# Design review of a minibinder for a DUF4913 protein

The target is a DUF4913 domain-containing protein from Streptomyces.

Target sequence: MPASDVYGDGPEFYFADVFAFVTDYLAITLRRPLDGTSATWCPRWWEHPEAGARLSALWLAWEHLRHDSGLGMTTWWLQHADPHLRVLMDPRQGPFAACSPSKGHTQTPFEPLPVDPYDPS

Starting binder sequence: DLKDMSPEELQKYALENGAYKNAMKRAMKYYVKEYAEENGKELSEITKEEAREVVDKNFYEKLQAMIFYPMSPEEYDELFEEAFEEVWEEIQ

Co-folded model of the target and the binder:
């Protein structure tokens, strides 16, 4: 795993996929209180569709912005990481609200949003 | 070069580079390994039919959201089938 150099120069992704990004970078980097009242997290984050979508987008933004030697990583934290993590880790309204690091992933998923059928013929 | 790509170009590149398929494969391996452990089996003892059933049971809608790139149902199904076949070959 390319673990030692955040600012690699190659044309390839530094992390092969979103799982590698979360496991080898994000989870190691984020050191926060996860007390269930101010923030929470789910160890099976991929079981939450919104988290998967947000973290995949965040990984791609990281891969793009790491090549900007000026303000790329500052932009990534302030414009991308902070807004996504605020939503994800919100213990009341976020997708991980029923989960925690100690309790793990709760098997009671939230229901999909209701929508009327769409038929664009 | 990644830094020169538009958002649409970057998403297409991630698809073509296999990043989305790799994410599917990691999740598939996780579920098959979990099934094996829960049933007291080594991975070599899992049949292809058992692996497919475990993957099908766990993959409905969850990983489509993880693949943030818009794709048709047909493109998703093709990627899913490729991912499963590769996982099966890798756990032999």
């Amino acid at each position: 795993m390319p673990a030692s150099d955040v600012y690699g120069d190659g044309p390839e992704f530094y992390f092969a996929d979103v799982f590698a990004f979360v496991t080898d970078y994000l989870a190691i980097t984020l050191r926060r209180p996860l007390d269930g009242t101010s923030a929470t997290w789910c160890p099976r984050w991929w079981e939450h569709p919104e988290a998967g979508a947000r973290l995949s987008a965040l990984w791609l933004a990281w891969e793009h912005l790491r090549h900007d030697s000026g303000l790329g990583m500052t932009t990534w934290w302030l414009q991308h990481a902070d807004p996504h993590l605020r939503v994800l880790m919100d213990p009341r309204q976020g997708p991980f609200a029923a989960c925690s690091p100690s309790k793990g992933h709760t098997q009671t998923p939230f229901e999909p949003l209701p929508v009327d059928p769409y038929d664009p013929s | 070069d990644l830094k020169d790509m538009s958002p649409e170009e970057l998403q297409k590149y991630a698809l073509e580079n296999g990043a989305y398929k790799n994410a599917m494969k990691r999740a598939m391996k996780y579920y098959v390994k979990e099934y094996a452990e829960e049933n007291g089996k080594e991975l070599s003892e899992i049949t292809k039919e058992e692996a497919r059933e475990v993957v099908d049971k766990n993959f409905y809608e969850k990983l489509q959201a993880m693949i943030f790139y818009p794709m048709s149902p047909e493109e998703y199904d093709e990627l899913f089938e490729e991912a499963f076949e590769e996982v099966w070959e890798e756990i032999q």

All structures and binding outcomes here are computed predictions, with no experiment behind them.

## The surface around target F13, D17 and F19

The first step is M5->N, in the binder's opening loop, where methionine only grazes target H64. I'd call M5->N a predicted loser for binding, relative to the starting design. The mutant cannot be placed on the target with confidence, and so faint an original contact does not explain why.

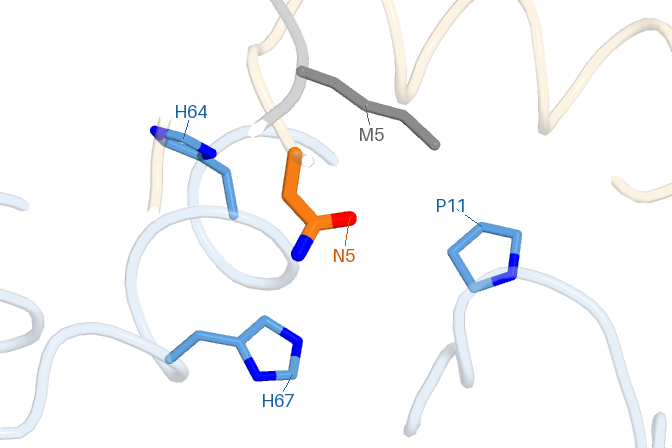
Binder M5->N near target P11, H64 and H67, with the old side chain in gray, the new one in orange and target residues in blue. These views use one predicted model apiece and draw its polar contacts as dashes; only those that persist from model to model count as bonds in the text.

Next is A23->T in binder helix 2, where alanine rests against target F19. Its predicted effect on binding is unfavorable, and no reliable complex emerges. Threonine adds a branch and a hydroxyl group, which probably fit poorly so close to an aromatic ring.

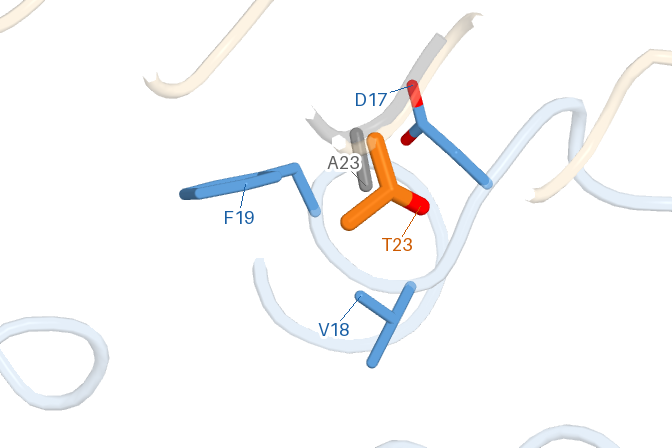
Binder A23->T beside target D17, V18 and F19.

One turn along the same helix, R26->M replaces an arginine that lies against target D17 and F19 and forms a salt bridge with D17. Honestly, the prediction for this mutant looks like a large step backward, with the binder's position left uncertain. Methionine can imitate the nonpolar stem of arginine but has no charge, so the missing salt bridge is the likely cause.

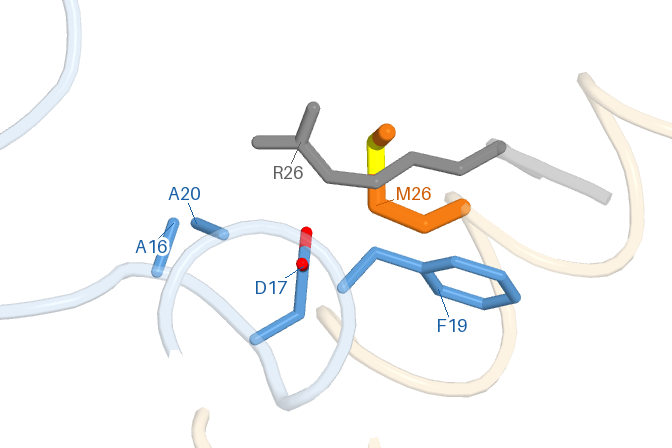
Binder R26->M with target A16, D17, F19 and A20.

A14->G removes a methyl group in binder helix 1 that touches target F13. I'd expect A14->G to be a loser for binding the target. There is no dependable bound structure to inspect, but glycine gives up a nonpolar contact and tends to loosen helices, and either could matter here.

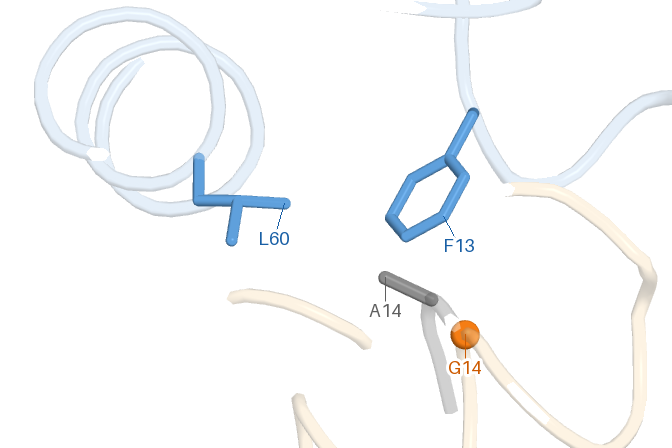
Binder A14->G near target F13 and L60.

## Binder helix 3, the loops and helix 1

A65->I enlarges a residue in binder helix 3 that sits against target P49. The computed effect on binding is about null, so the starting design stays. I65 holds no steady target contact, and binder M66 loses its backbone hydrogen bond to target S56. Binder K3 gains a backbone hydrogen bond to target H64, while binder K62 comes close to the like-charged target R44. These changes may roughly cancel.

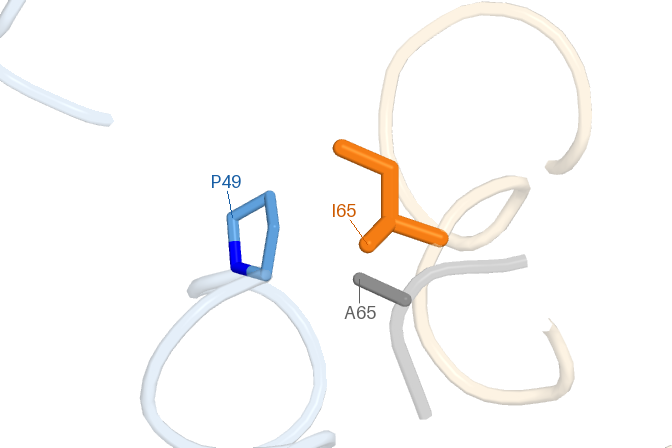
Binder A65->I beside target P49.

The next step is D4->N + Y20->I. Binder D4, in the opening loop, has no lasting contact with the target, and binder Y20, in helix 2, just brushes target S56 and L60. This mutant looks like a step backward in predicted binding and has no well-defined placement. The sparse contacts do not explain the result, and neither mutation can be blamed alone.

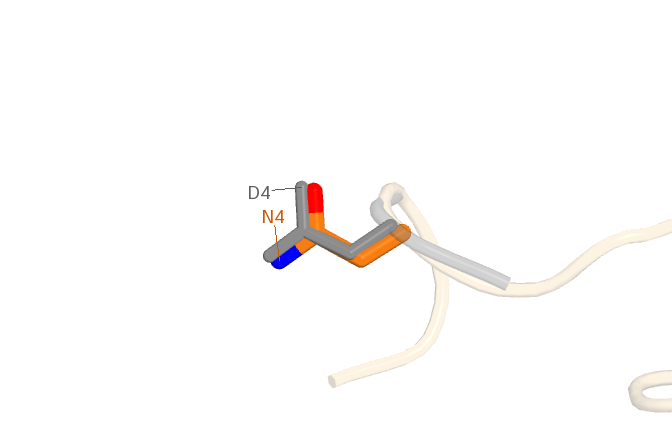
Binder D4->N, with no target residue close enough to be drawn.

K3->L + A14->L changes a binder loop lysine that leans on target H67, along with the helix 1 alanine against target F13. I'd call this pair a heavy loser for predicted binding. No convincing complex forms. Leucine may be too bulky for binder position 14, although losing the lysine could contribute as well.

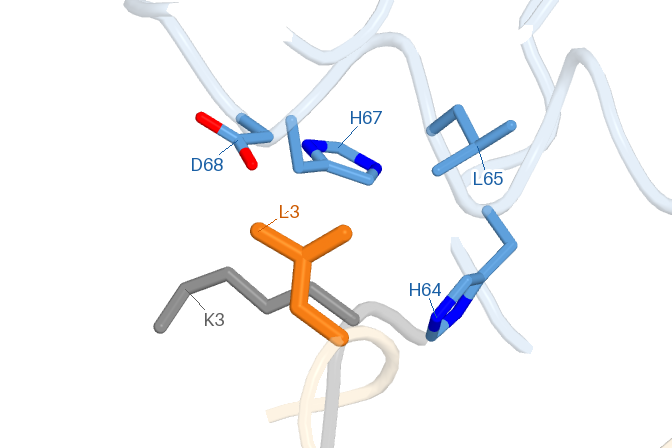
Binder K3->L near target H64, L65, H67 and D68.

In binder helix 3, M66->L replaces a methionine that contacts target F19, W45, W46 and G52 and makes a backbone hydrogen bond to target S56. The predicted effect on binding is favorable, and this becomes the best design so far. L66 keeps target W45, G52 and the hydrogen bond but gives up F19 and W46, while binder F68 gains target L60. Leucine is shorter and less flexible, so it may settle more readily into this nonpolar site despite touching less of it.

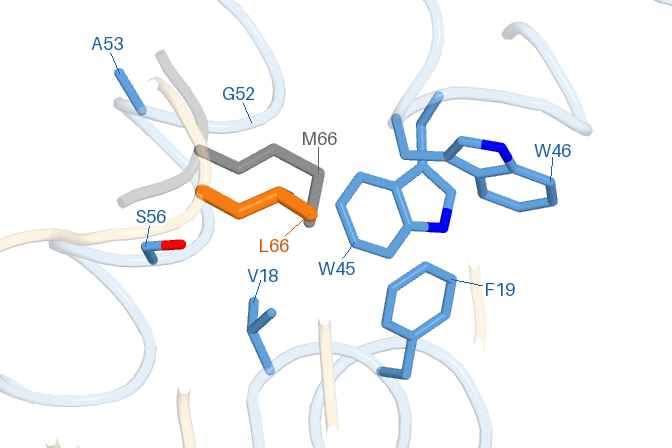
Binder M66->L among target F19, W45, W46, G52 and S56.

With L66 carried forward, Y69->E puts a negative charge in the binder loop after helix 3, where tyrosine makes no steady target contact. Honestly, the modelled mutant looks like a step backward. E69 has no steady contact either, but neighboring binder F68 loses target A57 and L60, and binder Y31 no longer rests against target W46. The tyrosine may support the interface indirectly, by helping to hold the loop in shape.

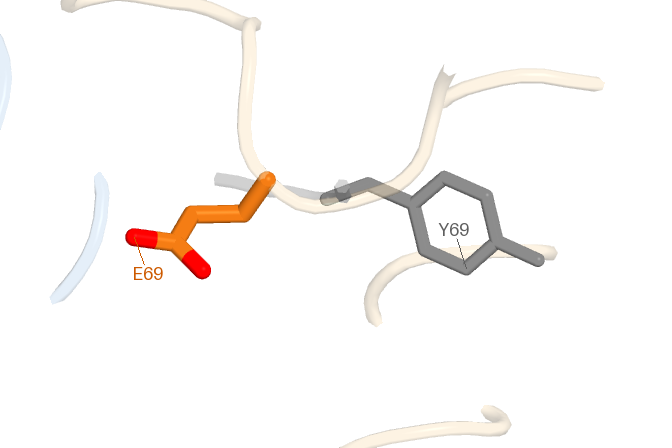
Binder Y69->E, with no target residue near enough to show.

A14->I + F59->Y alters binder helices 1 and 3. In the best design so far, binder A14 touches target F13 and W59, and binder F59 only skims target W46. I'd call the combination a predicted loser by a wide margin, with no trustworthy bound arrangement. Crowding at position 14 would fit both this result and the earlier leucine pair, with glycine erring on the small side. Neither large residue is tested alone, however.

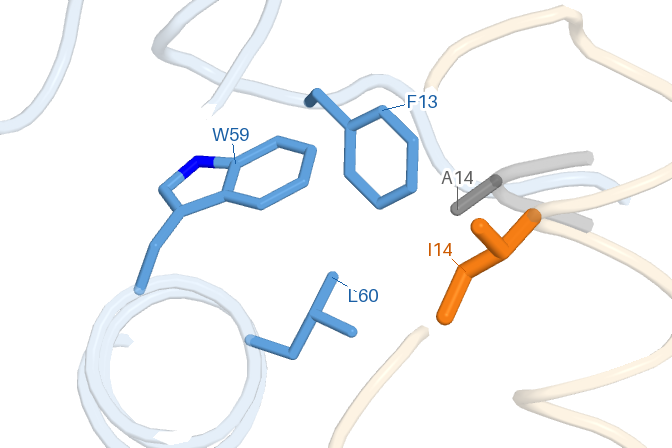
Binder A14->I beside target F13, W59 and L60.

L66->V shortens the binder leucine that meets target W45 and G52 and hydrogen-bonds through its backbone to target S56. Its computed effect on binding is unfavorable, so leucine stays. V66 has no persistent target contact. Binder Y31 also loses its packing against target W46 and E47, and binder L10 loses target F13, although binder K3 gains a backbone hydrogen bond to target H64. Valine is probably too short for a site that both methionine and leucine reach.

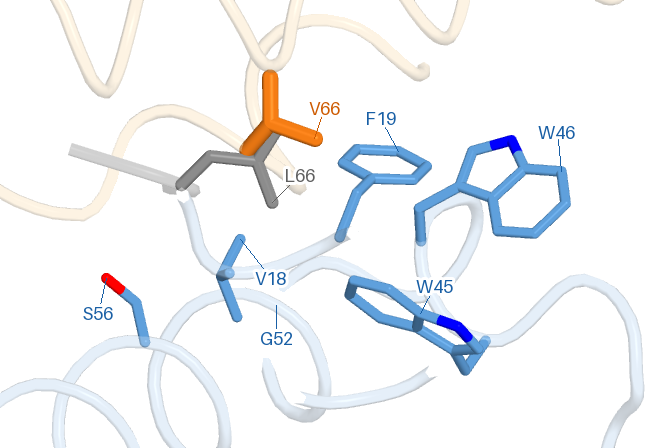
Binder L66->V among target F19, W45, W46, G52 and S56.

## Binder helix 2 along target D17, F19 and W46

N22->H replaces a binder asparagine that lies against target D17. Honestly, this mutant looks like a wash in the prediction, and it is not kept. H22 forms a hydrogen bond to target D17, and binder L2, A23 and A65 pick up target H67, D17 and A53, respectively. Binder Y31 loses its packing against target W46, which may offset those gains. A hydrogen bond also adds little if it merely replaces one to water.

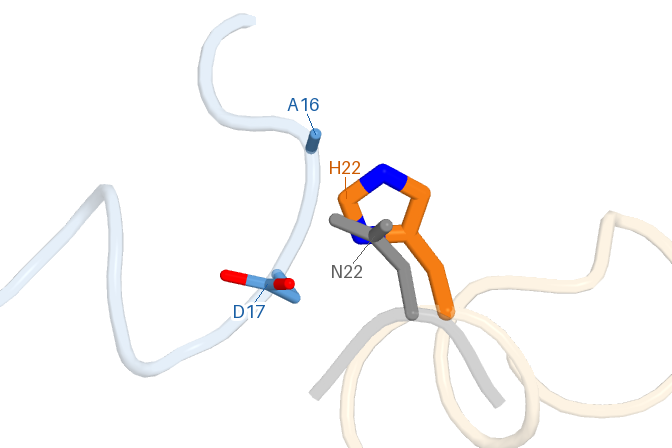
Binder N22->H next to target A16 and D17.

A23->G strips away the binder methyl group that rests on target F19. I'd call A23->G a loser for predicted binding. G23 makes only glancing contact with target D17 and F19. Taken with the threonine result, this suggests that the position needs a small nonpolar side chain, and perhaps alanine's preference for a helix too.

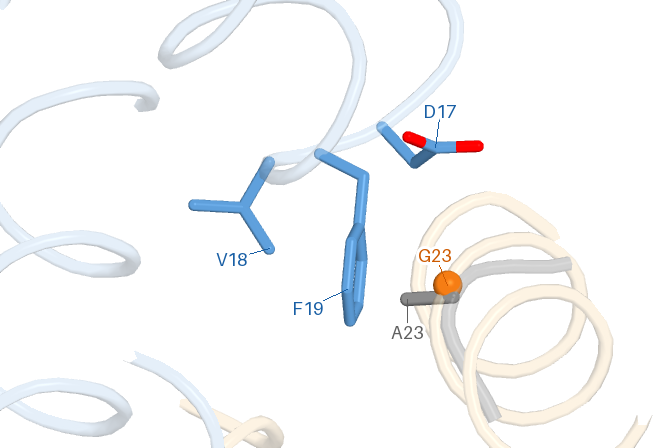
Binder A23->G beside target D17, V18 and F19.

R26->M now comes up in the binder carrying L66, where the arginine still touches target D17 and F19 and forms the salt bridge to D17. The predicted effect on binding is strongly unfavorable, and again the binder finds no clear position. The gain at position 66 apparently cannot make up for losing this charge pair.

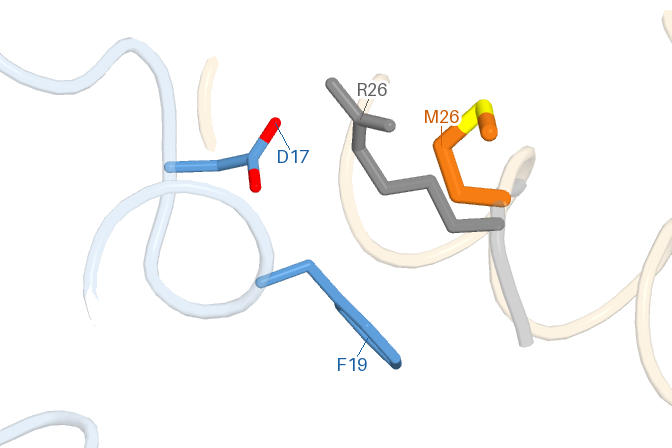
Binder R26->M laid onto the earlier design's pose, with target D17 and F19.

The next step is D1->S + Y30->F. Binder D1 is in marginal contact with target P11, while binder Y30, in helix 2, lies against target R44 and W46. This mutant looks like an improvement in predicted binding, and both mutations join L66 in the best design so far. S1 and F30 keep the same contacts, which leaves the gain unexplained. The hydrogen bond from binder Y30 to target R44 in the starting design is already absent before this step, so the hydroxyl may be dispensable, but the credit cannot be given to either mutation alone.

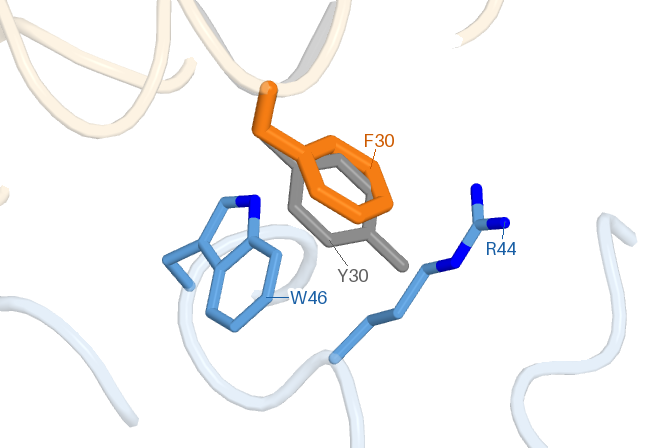
Binder Y30->F with target R44 and W46.

A23->F puts an aromatic ring where the binder alanine meets target F19. I'd expect A23->F to be a loser for binding the target. F23 reaches target V18, F19, W45 and W46, but binder L66 loses target W45 and G52, and binder A19 loses target F13. Binder K62 also nears the like-charged target R44. A new backbone hydrogen bond from binder L2 to target H64 and a contact between binder F68 and target A53 do not rescue it. The ring probably competes with L66 for space and shifts the binder.

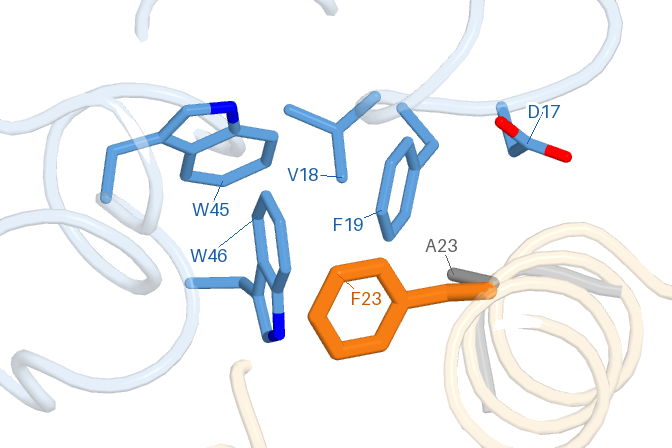
Binder A23->F among target V18, F19, W45 and W46.

A23->F + L66->V combines a larger binder residue at target F19 with a smaller one where leucine meets target W45, G52 and S56. The pair's computed effect on binding is unfavorable. F23 reaches the same target residues as before, and binder L2 again bonds to target H64, but V66 has no steady contact. Binder L10 loses target F13 and L60, and binder A19 again loses F13. Shrinking position 66 does not repair the fit, which suggests that the ring also disturbs the packing around target F13.

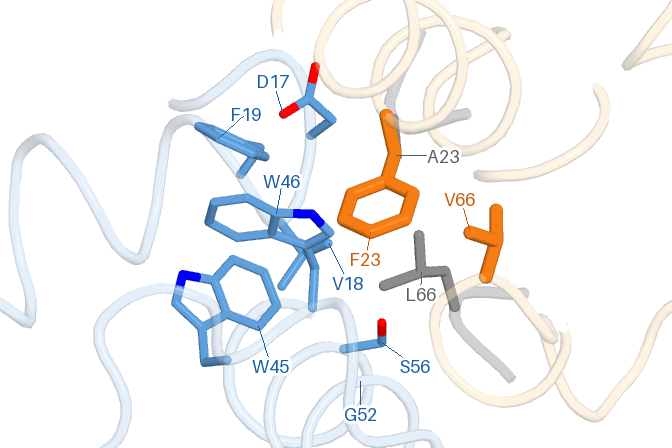
Binder A23->F + L66->V with target V18, F19, W45, W46, G52 and S56.

N22->Y places tyrosine where the binder asparagine touches target D17. Honestly, the prediction for this mutant looks like a major step backward, and its bound position is unresolved. Since histidine is tolerated here, a ring as such is unlikely to be the problem. Tyrosine may be too long, or too nonpolar, to sit beside the aspartate that pairs with binder R26.

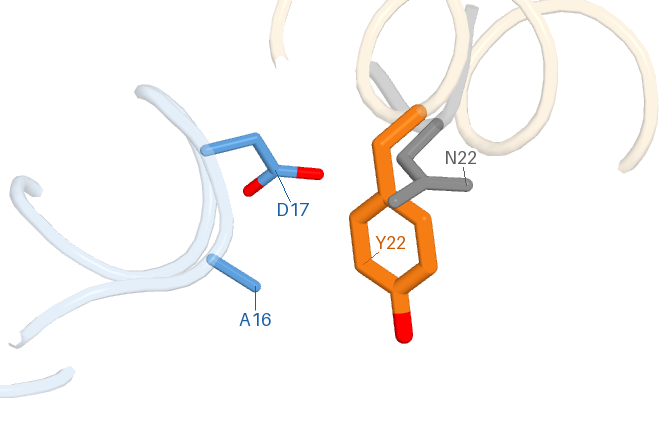
Binder N22->Y next to target A16 and D17.

A27->V enlarges a binder alanine in helix 2 that, in the best design so far, scarcely reaches target F19 and W46. I'd call A27->V a big predicted winner for binding the target, and it is kept. V27 sits against both aromatic residues, although binder Y31 loses its packing against target E47. Valine's extra methyl groups probably fill a nonpolar gap that alanine leaves open.

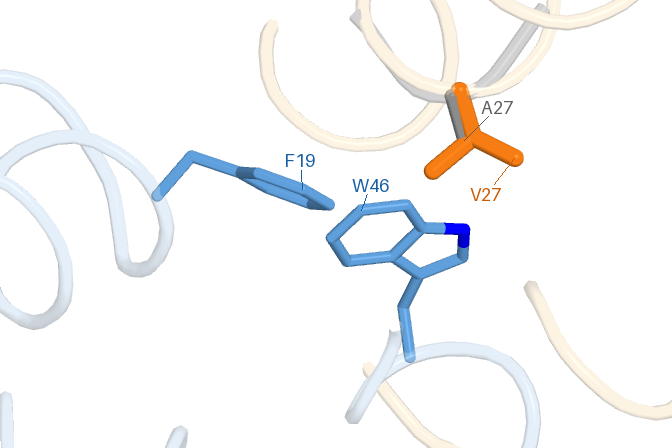
Binder A27->V with target F19 and W46.

## The whole interface

The best design overall carries D1->S + A27->V + Y30->F + M66->L. It is predicted to bind far better than the starting design, and its interface is modelled with confidence.

Final binder sequence: SLKDMSPEELQKYALENGAYKNAMKRVMKFYVKEYAEENGKELSEITKEEAREVVDKNFYEKLQALIFYPMSPEEYDELFEEAFEEVWEEIQ

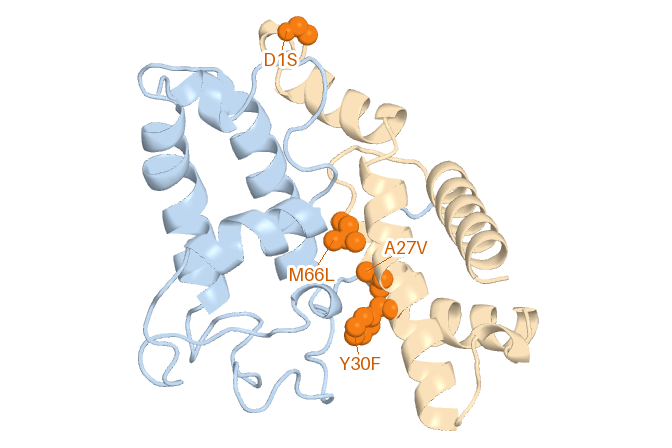
The whole final complex, with the target in pale blue, the binder in pale orange and side chains that differ from the start as orange spheres.

The predictions favor closely fitted nonpolar side chains on the target's aromatic patch of F19, W45 and W46. On the binder, that means alanine at 23, valine at 27 and leucine at 66, with F30 lying against target R44 and W46. The gains from V27 and L66 are each isolated, whereas F30 is tested only together with S1.

Target F13 forms a second center, surrounded by binder L2, L10, Y13, A14, N17 and A19. Alanine is the favored residue at 14, though the evidence against larger ones comes from paired mutations.

Among polar contacts, the predictions most clearly favor keeping the positively charged binder R26 opposite target D17, with asparagine or histidine nearby at 22. The final model also has salt bridges from binder E34 to target R44 and from binder K62 to target E47, and hydrogen bonds from binder Y31 to target W46 and E47, though no step tests these directly.

The predictions disfavor glycine at binder positions 14 and 23, threonine or phenylalanine at 23, tyrosine at 22, methionine at 26 and valine at 66. They also disfavor the polar replacements tried at binder M5 and Y69, even though those residues hardly meet the target. Added bulk appears to help where it fills a gap, as at 27, and to hurt where it displaces contacts the binder already makes.